User: The target is a phosphopantetheine-binding protein from Thermodesulfobacteriota, or possibly one domain of it.

Target sequence: MTRFEKVQGLIQKAGKGKVAVEKIVPAADLRSDLGLDSLAMMELLVLTEEAFGLTISKEDAVATKTVGEMIAYIDSHVTA

The starting binder is an antibody Fv: VH: EVQLVESGGGLVRPGRSLRLSCTVSGFTLSDYLISWVRQAPGKGLEWISFIETENYGETKEYAASVKGRFTISRDDSKNIAYLQMNSLKTEDTAVYYCTRFGELDDLLLFFGYLGVWGQGTTVTVSS VL: DIQMTQSPSSLSASVGDRVTITCRTSQDIGNSLAWYQQKPGKAPKLLIFDANKLKTGVPSRFSGSGSGTVFTLTISSLQPEDFAAYYCQQDRKIKWTFGQGTRLEIK

Predicted structure:
Amino acid sequence: MTRFEKVQGLIQKAGKGKVAVEKIVPAADLRSDLGLDSLAMMELLVLTEEAFGLTISKEDAVATKTVGEMIAYIDSHVTA
Amino acid sequence: EVQLVESGGGLVRPGRSLRLSCTVSGFTLSDYLISWVRQAPGKGLEWISFIETENYGETKEYAASVKGRFTISRDDSKNIAYLQMNSLKTEDTAVYYCTRFGELDDLLLFFGYLGVWGQGTTVTVSS
Amino acid sequence: DIQMTQSPSSLSASVGDRVTITCRTSQDIGNSLAWYQQKPGKAPKLLIFDANKLKTGVPSRFSGSGSGTVFTLTISSLQPEDFAAYYCQQDRKIKWTFGQGTRLEIK
Repeated sequence: MTRFEKVQGLIQKAGKGKVAVEKIVPAADLRSDLGLDSLAMMELLVLTEEAFGLTISKEDAVATKTVGEMIAYIDSHVTA
Repeated sequence: EVQLVESGGGLVRPGRSLRLSCTVSGFTLSDYLISWVRQAPGKGLEWISFIETENYGETKEYAASVKGRFTISRDDSKNIAYLQMNSLKTEDTAVYYCTRFGELDDLLLFFGYLGVWGQGTTVTVSS
Repeated sequence: DIQMTQSPSSLSASVGDRVTITCRTSQDIGNSLAWYQQKPGKAPKLLIFDANKLKTGVPSRFSGSGSGTVFTLTISSLQPEDFAAYYCQQDRKIKWTFGQGTRLEIK
């Protein structure tokens, strides 16, 4: 699975099936384009930390607005 | 200057209803999630509900202890949030605090720590 | 639900003492832990978020540490105005939960 495919799956899970998979593209803003509410964003943060073994500061989560930025963050912080 | 002021508390008999109001000033309510937390006399804090912003669908969540009986709502044009409390029980006796999420964030409002609190309004449910 | 257990439930200490309060969680919450201070008759106020970040305006004698399932709040040199109840709260998963509280009494 590519990094992108893993992230798509996490976003779908956090959105509880409300996010159409074709909308999950690198340029999409997680909140304004994908419509993830605060509950979904909290869940996405948790799912991402668990899936990649990361601890993500809330400052970094705030700064990470798009799917592509999320992937870049993960790529720069995953050692294995 | 950021303030939340709760009102509408009082003494009521079990089975009755009350509506609490949370009037905000010093910030734009439509940008923020609002939560209610209560504290029974001599007890700790219990989170009971939150409401999301209108732009993100006004998603509402409730603690199991109040789900089905309490309804949270907001009127952003008036800078007021509400807690409608139906079928009140004696165990609902508490000070009710209106709270606003976040410290980090003038920018992000989805974390559940409670940066701003009102002074509370007391609800007493007694025969 | 994530259960939060504080220890001790109460303690007495003297001005100038170092005080430590512990919060244990029933599951791993990463760093998603906040601490609140509540003085008698007043609303709680946020002291620390993200386990170790001090809210603006909170005195530097307050500090937080820990991650995962065990967290501490430390007051390095206790002052008379620190007489209060202290609560931890997790913000990892809805439904958000609080510890039962720790009452700090000043001798």

What does the site look like?

Model: It is mostly helical. The target's Leu39, Met41, Met42, Leu45, Val46 and Val62 offer hydrophobic surface, alongside polar Ser38, acidic Asp37, Glu43, Glu49 and Glu50, and basic Arg31 and Lys58. Binder residues carry a VH or VL label and are numbered sequentially along each chain; unlabelled residues belong to the target. All structures and binding outcomes here are computed, not measured.

User: What happens with VH Leu104Tyr, VH Phe110Leu and VL Asp50Gly?

Model: Predicted binding is much weaker, with no reliable bound structure. In the starting design, VH Phe110 rests against Ser38 and Met41, VL Asp50 forms a salt bridge with Lys58, and VH Leu104 makes no lasting contact. Losing either the ring or the charge could be costly, but their effects cannot be separated.

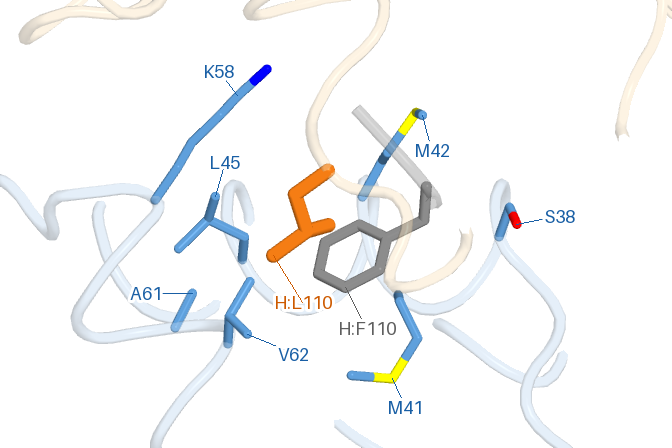
VH Phe110Leu near the target's Ser38, Met41 and Val62, with the old side chain gray, the new one orange and target residues blue. Dashes in these pictures mark polar contacts in a single prediction; the text goes by what most predictions agree on, which may be fewer bonds.

User: How about VH Leu33Ile with VL Arg92Ile?

Model: Predicted affinity falls sharply, and the binder's placement becomes uncertain. VH Leu33 originally touches Ser38, while VL Arg92 lies against Val46 and pairs with Glu49 and Glu50. Isoleucine cannot form those salt bridges, though the altered branching at VH 33 may also matter.

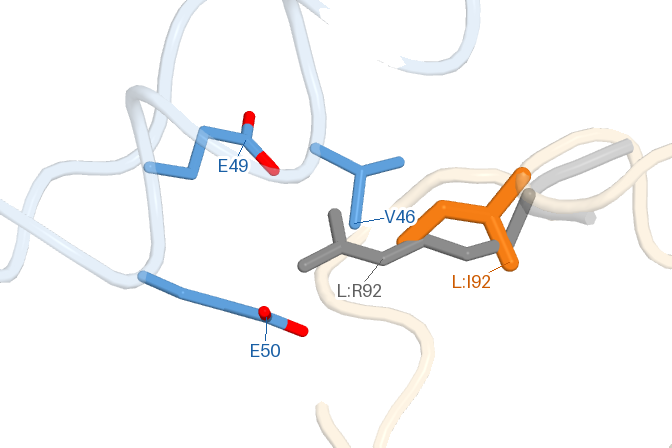
VL Arg92Ile, laid onto the earlier design's pose, near the target's Val46, Glu49 and Glu50.

User: And VH Leu33Phe with VH Leu104Val?

Model: The variant underperforms badly in silico and yields no dependable complex. Since VH Leu104 has no persistent contact, a ring crowding Ser38 from VH 33 is a plausible cause, though an effect on the CDR-H3 loop remains possible.

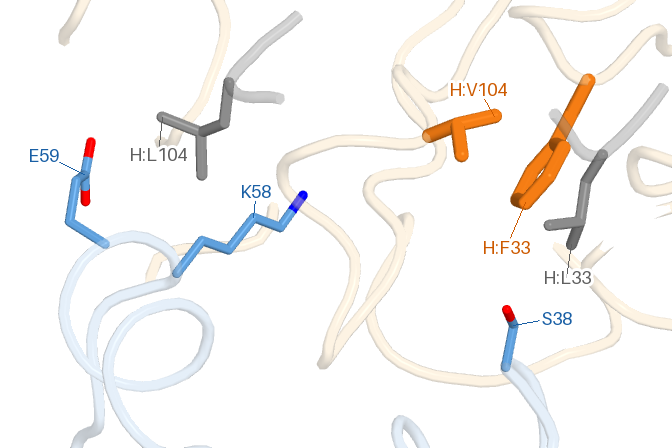
VH Leu33Phe and VH Leu104Val with the target's Ser38, Lys58 and Glu59.

User: What about VH Tyr56Asn, VH Tyr113Phe and VL Lys93Asn?

Model: The predicted effect is strongly negative, leaving the binding geometry unresolved. VH Tyr56 normally covers Arg31 and Asp37, VH Tyr113 meets Lys58, and VL Lys93 has no regular partner. Asparagine offers Arg31 much less surface than a ring, which is one possible explanation.

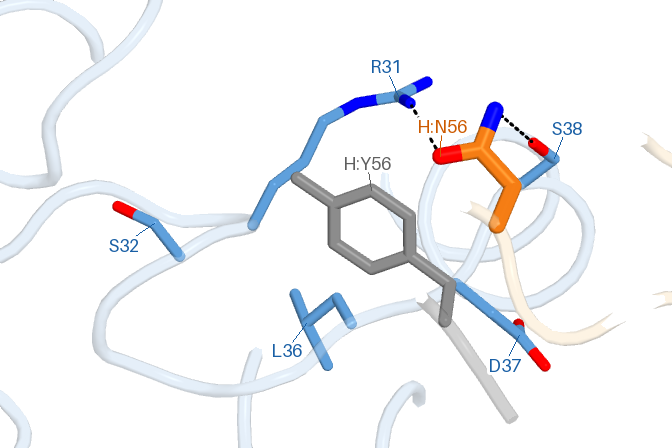
VH Tyr56Asn near the target's Arg31 and Asp37.

User: What do VL Gly30Ser and VL Asn31Lys do?

Model: Predicted binding is improved, and this becomes the working design. VL Ser30 brushes Glu49 and Thr55, which glycine did not, while VL Lys31 loses asparagine's faint contact with Thr55. Elsewhere, VH Phe110 reaches Val62. A small hydroxyl may suit this polar edge, but neither substitution can take sole credit.

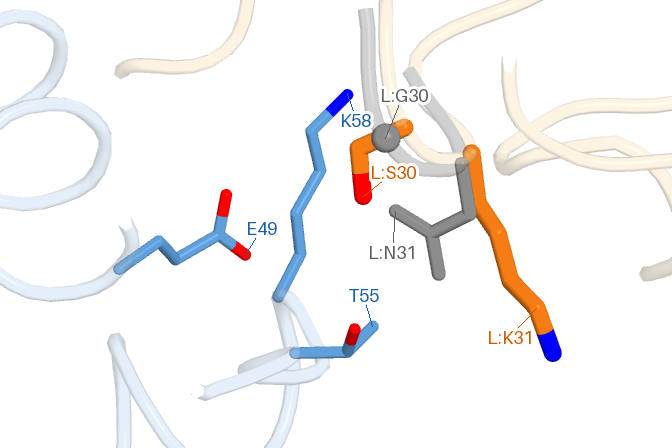
VL Gly30Ser and VL Asn31Lys near the target's Glu49, Thr55 and Lys58.

User: Suppose it takes VH Ile34Met, VH Leu109Arg and VL Lys55Gln?

Model: Predicted binding is essentially unchanged, so the working design stays. None of these positions holds a contact with the target before or after. A hydrogen bond from VL Ser32 to Lys58 shows up without an evident benefit.

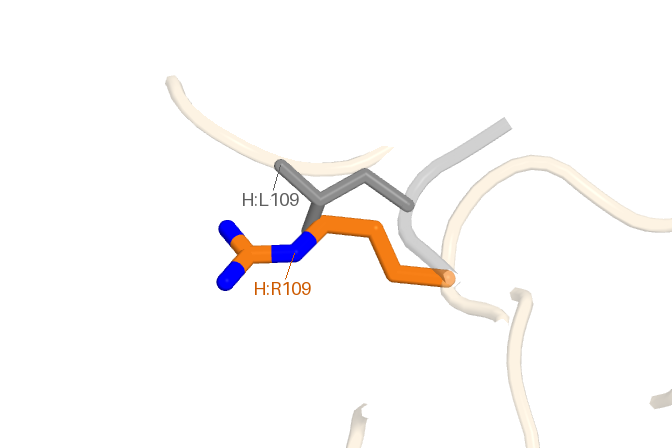
VH Leu109Arg, with no target residue close enough to be drawn.

User: And VH Tyr56Phe with VH Leu109Arg?

Model: The predicted effect is neutral, and the pair is not kept. VH Phe56 still covers Arg31 and Asp37 and adds Gly35 and Leu36, suggesting that tyrosine's hydroxyl is dispensable. VH Arg109 stays clear of the target, while VH Leu108 picks up Glu59.

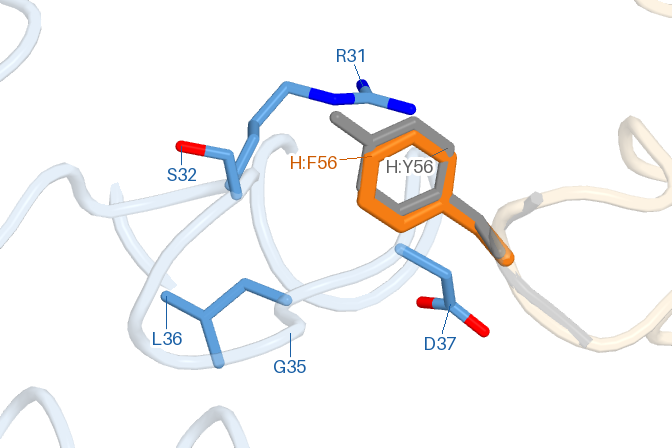
VH Tyr56Phe beside the target's Arg31, Gly35, Leu36 and Asp37.

User: How do VH Leu33Ala, VH Tyr56Phe and VL Ile94Leu fare?

Model: Predicted binding is reduced. VH Ala33 no longer reaches Ser38, whereas VH Phe56 retains Arg31 and Asp37, and VL Leu94 retains Leu39. The lost contact is the likeliest cause, and moving VH Glu52 away from the like-charged Asp37 does not make up for it.

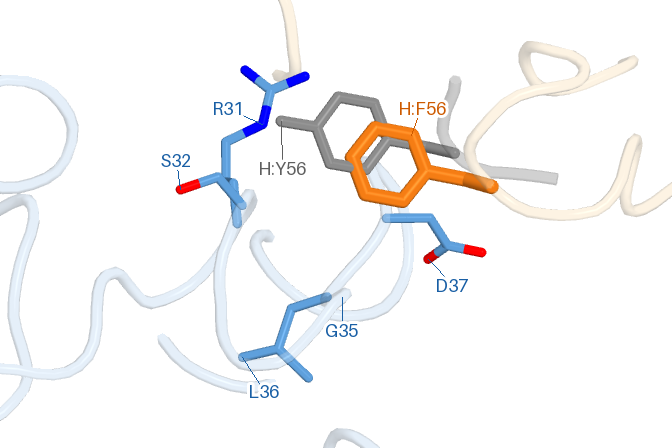
VH Tyr56Phe with the target's Arg31 and Asp37.

User: What about VL Asp91Glu and VL Arg92Tyr?

Model: Predicted affinity drops steeply, and no trustworthy arrangement emerges. The working design has VL Asp91 paired with Lys58, and VL Arg92 paired with Glu49 while touching Val46. Glutamate keeps the charge but lengthens the reach, and tyrosine is uncharged, so both salt bridges may suffer.

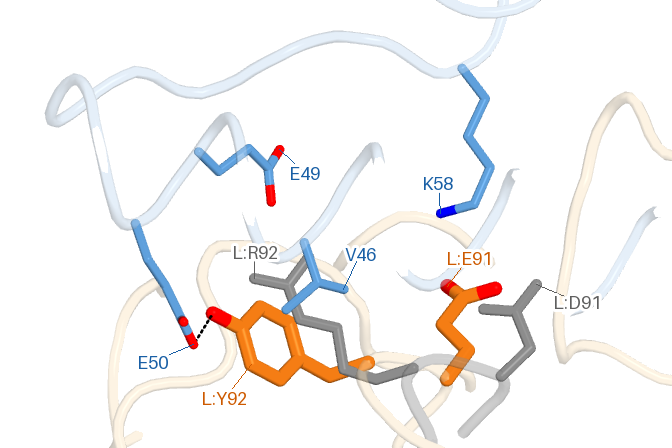
VL Asp91Glu and VL Arg92Tyr near the target's Val46, Glu49, Glu50 and Lys58.

User: And VH Glu52Thr, VH Phe110Ser and VL Arg92Lys?

Model: Predicted binding is far weaker, with the docking left in doubt. VH Glu52 ordinarily hydrogen-bonds to the side chain and backbone of Ser38, which shorter threonine may not reach. Serine cannot match VH Phe110's coverage of Ser38, Met41 and Val62. With so much altered, whether lysine could serve Glu49 from VL 92 stays open.

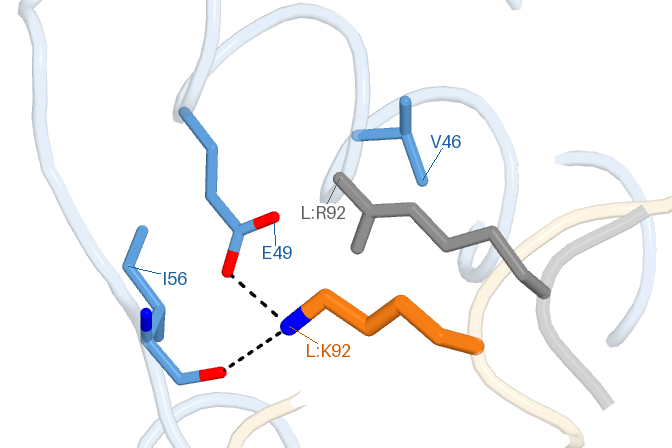
VL Arg92Lys near the target's Val46, Glu49 and Ile56.

User: What comes of VH Phe111Met with VL Phe49Ile?

Model: This pair underperforms the working design in silico. VH Phe111 lies against Leu45, Lys58 and Val62, whereas methionine shifts to Ser38 and Met42. A flexible chain may fill the original spot less well than a ring. VL 49 contacts the target in neither form, but could act indirectly through the framework.

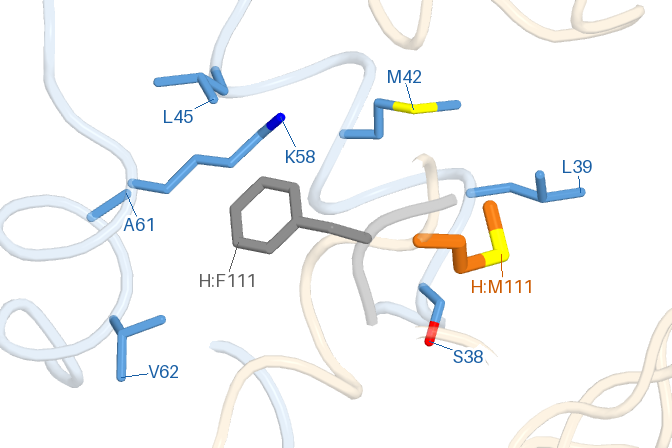
VH Phe111Met among the target's Ser38, Met42, Leu45, Lys58 and Val62.

User: How about VH Leu108Ile, VH Phe111Tyr and VL Arg92Tyr?

Model: Predicted binding is greatly reduced, and the complex cannot be modelled with confidence. VH Leu108 only grazes Lys58 and Val62 beforehand, and tyrosine preserves a ring at VH 111. Suspicion falls on losing VL Arg92's bridge to Glu49, although that substitution again has company.

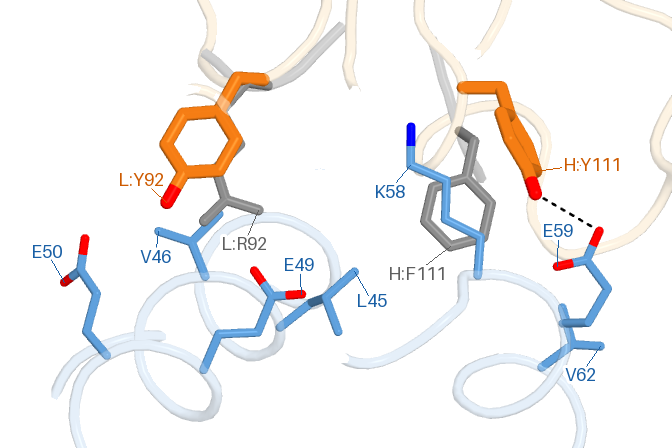
VH Phe111Tyr and VL Arg92Tyr with the target's Leu45, Val46, Glu49, Lys58 and Val62.

User: What about VH Tyr56Phe, VH Leu108Pro and VH Leu109Arg?

Model: Predicted affinity rises, and all three enter the working design. VH Phe56 keeps Arg31 and Asp37, while neither VH Pro108 nor VH Arg109 holds a contact. VH Phe110 gains Lys58 as VH Phe111 loses Val62. The other two substitutions were neutral together, so proline makes the difference in this setting, perhaps by stiffening CDR-H3.

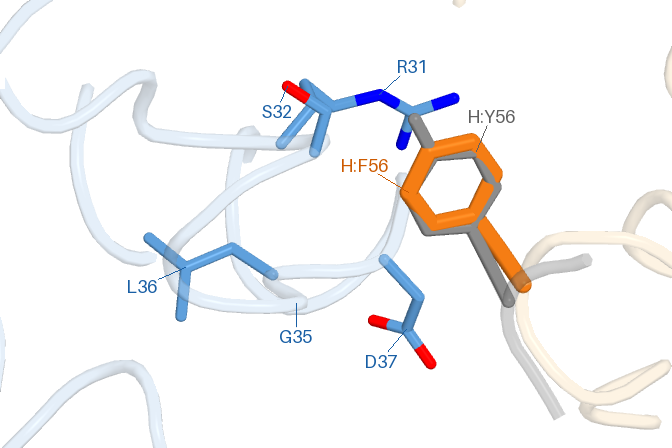
VH Tyr56Phe next to the target's Arg31, Leu36 and Asp37.

User: And VH Asn55Glu, VH Phe101His and VL Lys93Arg?

Model: The variant outperforms the working design in silico and replaces it. VL Arg93 forms salt bridges with Glu43 and Glu50, where lysine had no stable partner; its longer reach and broad guanidinium group may suit these acids. VH 55 and VH 101 remain out of contact. VH Pro108 also gains Val62, VH Phe111 meets Leu45, and VH Phe110 trades Lys58 for Arg31, so the bridges are a likely but unproven cause.

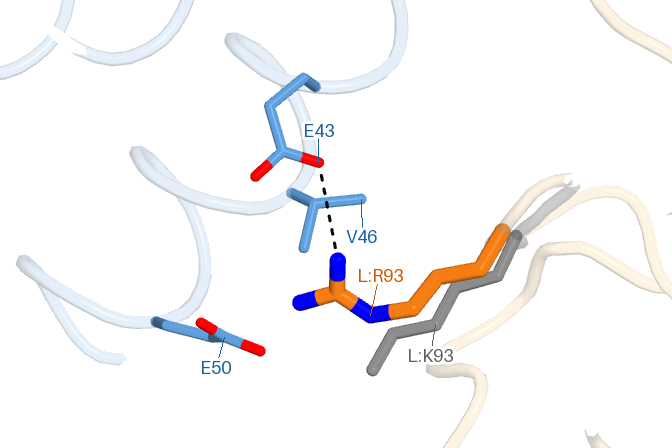
VL Lys93Arg near the target's Glu43, Val46 and Glu50.

User: What happens with VH Phe111Tyr and VL Ile94His?

Model: Predicted affinity holds about level, and neither is carried forward. VH Tyr111 keeps Lys58 and Val62 but loses Leu45, while VL His94 meets Leu39 more fully than isoleucine. VH Glu52 gains a salt bridge to Arg31, but VL Asp50 nears the like-charged Glu59, and contacts including VL Ser30's hydrogen bond to Glu49 disappear. Gains and losses may cancel.

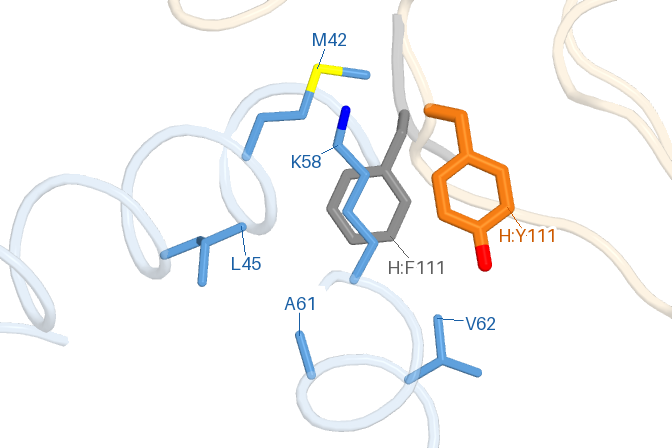
VH Phe111Tyr near the target's Leu45, Lys58 and Val62.

User: How about VL Arg92Asp with VL Ile94Val?

Model: The predicted effect is negative. VL Asp92 gives up Val46 and puts a negative charge beside Glu49, turning attraction into likely repulsion. VL Val94 touches Leu39, so the charge reversal seems the stronger suspect. VH Phe110 also loses Val62, and VH Phe111 loses Leu45.

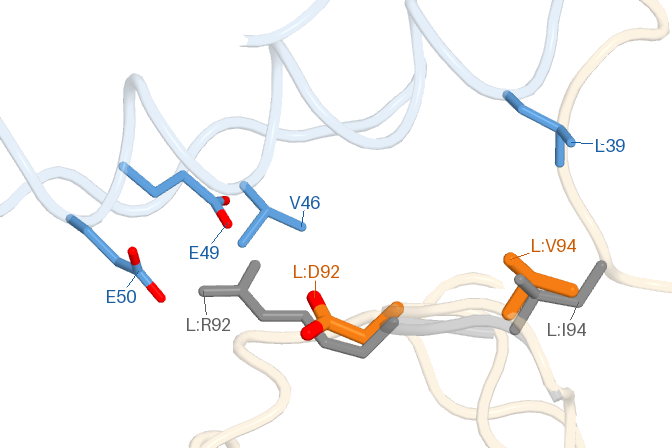
VL Arg92Asp and VL Ile94Val with the target's Leu39, Val46, Glu49 and Glu50.

User: What do VL Lys55Gln and VL Lys95Tyr do?

Model: Predicted binding is stronger, and both join the working design. Neither position engages the target before or after, and VH Phe111 loses Leu45, so the contacts do not explain the gain.

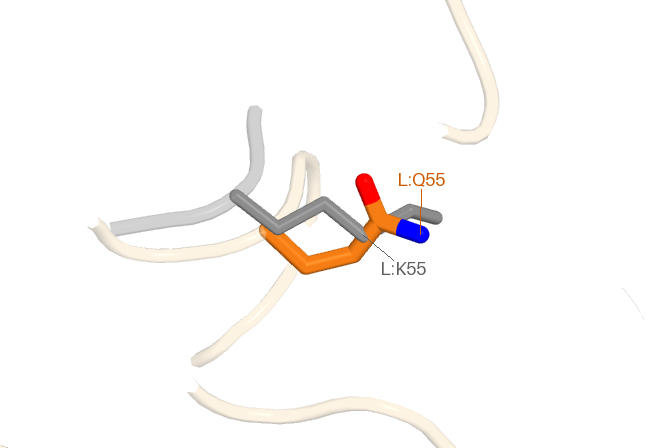
VL Lys55Gln, with no target residue near enough to be drawn.

User: And VH Leu33Tyr with VH Phe50Leu?

Model: Predicted affinity falls a long way, so the working design stands. VH Tyr33 keeps contact with Ser38 and adds a hydrogen bond, VH Leu50 still meets Leu39, and VH Phe110 gains Met42. However, hydrogen bonds vanish between VH Thr59 and Asp37, VL Ser30 and Glu49, and VL Ser32 and Lys58. The size changes may shift the whole Fv.

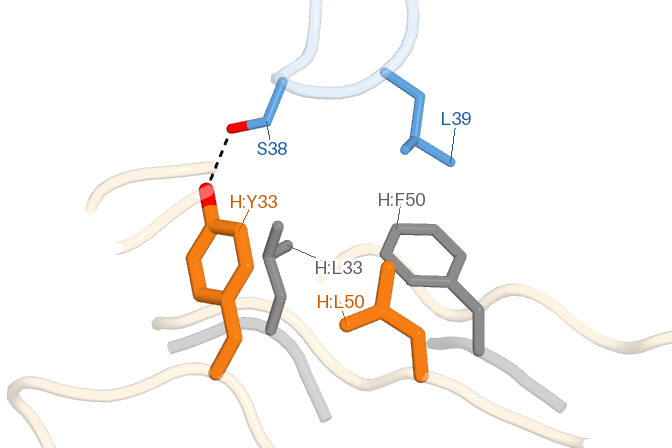
VH Leu33Tyr and VH Phe50Leu beside the target's Ser38 and Leu39.

User: Which design comes out best overall?

Model: The best carries Asn55Glu, Tyr56Phe, Phe101His, Leu108Pro and Leu109Arg in VH, and Gly30Ser, Asn31Lys, Lys55Gln, Lys93Arg and Lys95Tyr in VL. Its predicted binding is far stronger than the starting design's, and its interface is modelled with confidence.

Its sequence is: VH: EVQLVESGGGLVRPGRSLRLSCTVSGFTLSDYLISWVRQAPGKGLEWISFIETEEFGETKEYAASVKGRFTISRDDSKNIAYLQMNSLKTEDTAVYYCTRHGELDDLPRFFGYLGVWGQGTTVTVSS VL: DIQMTQSPSSLSASVGDRVTITCRTSQDISKSLAWYQQKPGKAPKLLIFDANKLQTGVPSRFSGSGSGTVFTLTISSLQPEDFAAYYCQQDRRIYWTFGQGTRLEIK

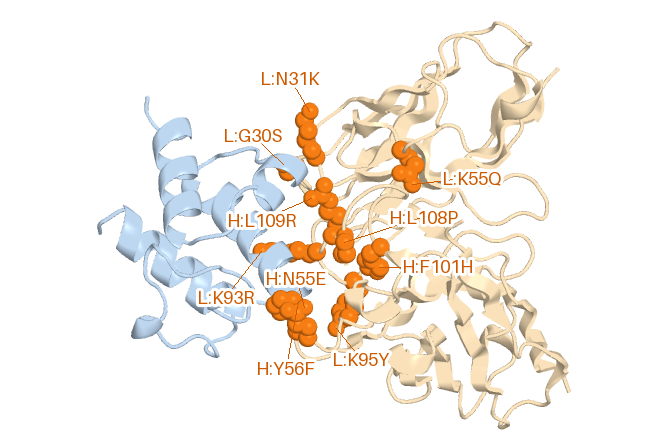
The whole final complex, with the target pale blue, the binder pale orange and side chains that differ from the start as orange spheres.

User: So what does this target want from a binder?

Model: The predictions favor hydrophobic coverage bordered by matched charges. Aromatic rings suit VH 56 over Arg31 and Asp37, VH 110 over Ser38, Met41 and Val62, and VH 111 and VH 113 beside Lys58. VH Phe50, VL Ile94 and VL Trp96 cover Leu39, with the tryptophan also reaching Met42.

Around Ser38, they favor leucine at VH 33 and hydrogen bonds from VH Glu52, with VH Thr59 bonding to Asp37. Lys58 is served by aspartates at VL 50 and VL 91 and by VL Ser32. Arginines at VL 92 and VL 93 suit Glu43, Glu49 and Glu50, joined by VL Ser30's hydroxyl at Glu49. Proline at VH 108 appears to help indirectly.

The predictions argue against replacing VL Arg92, resizing or reshaping VH Leu33, removing the interface rings, or disturbing the aspartates at Lys58. Those warnings are inferences, because each such substitution comes with others.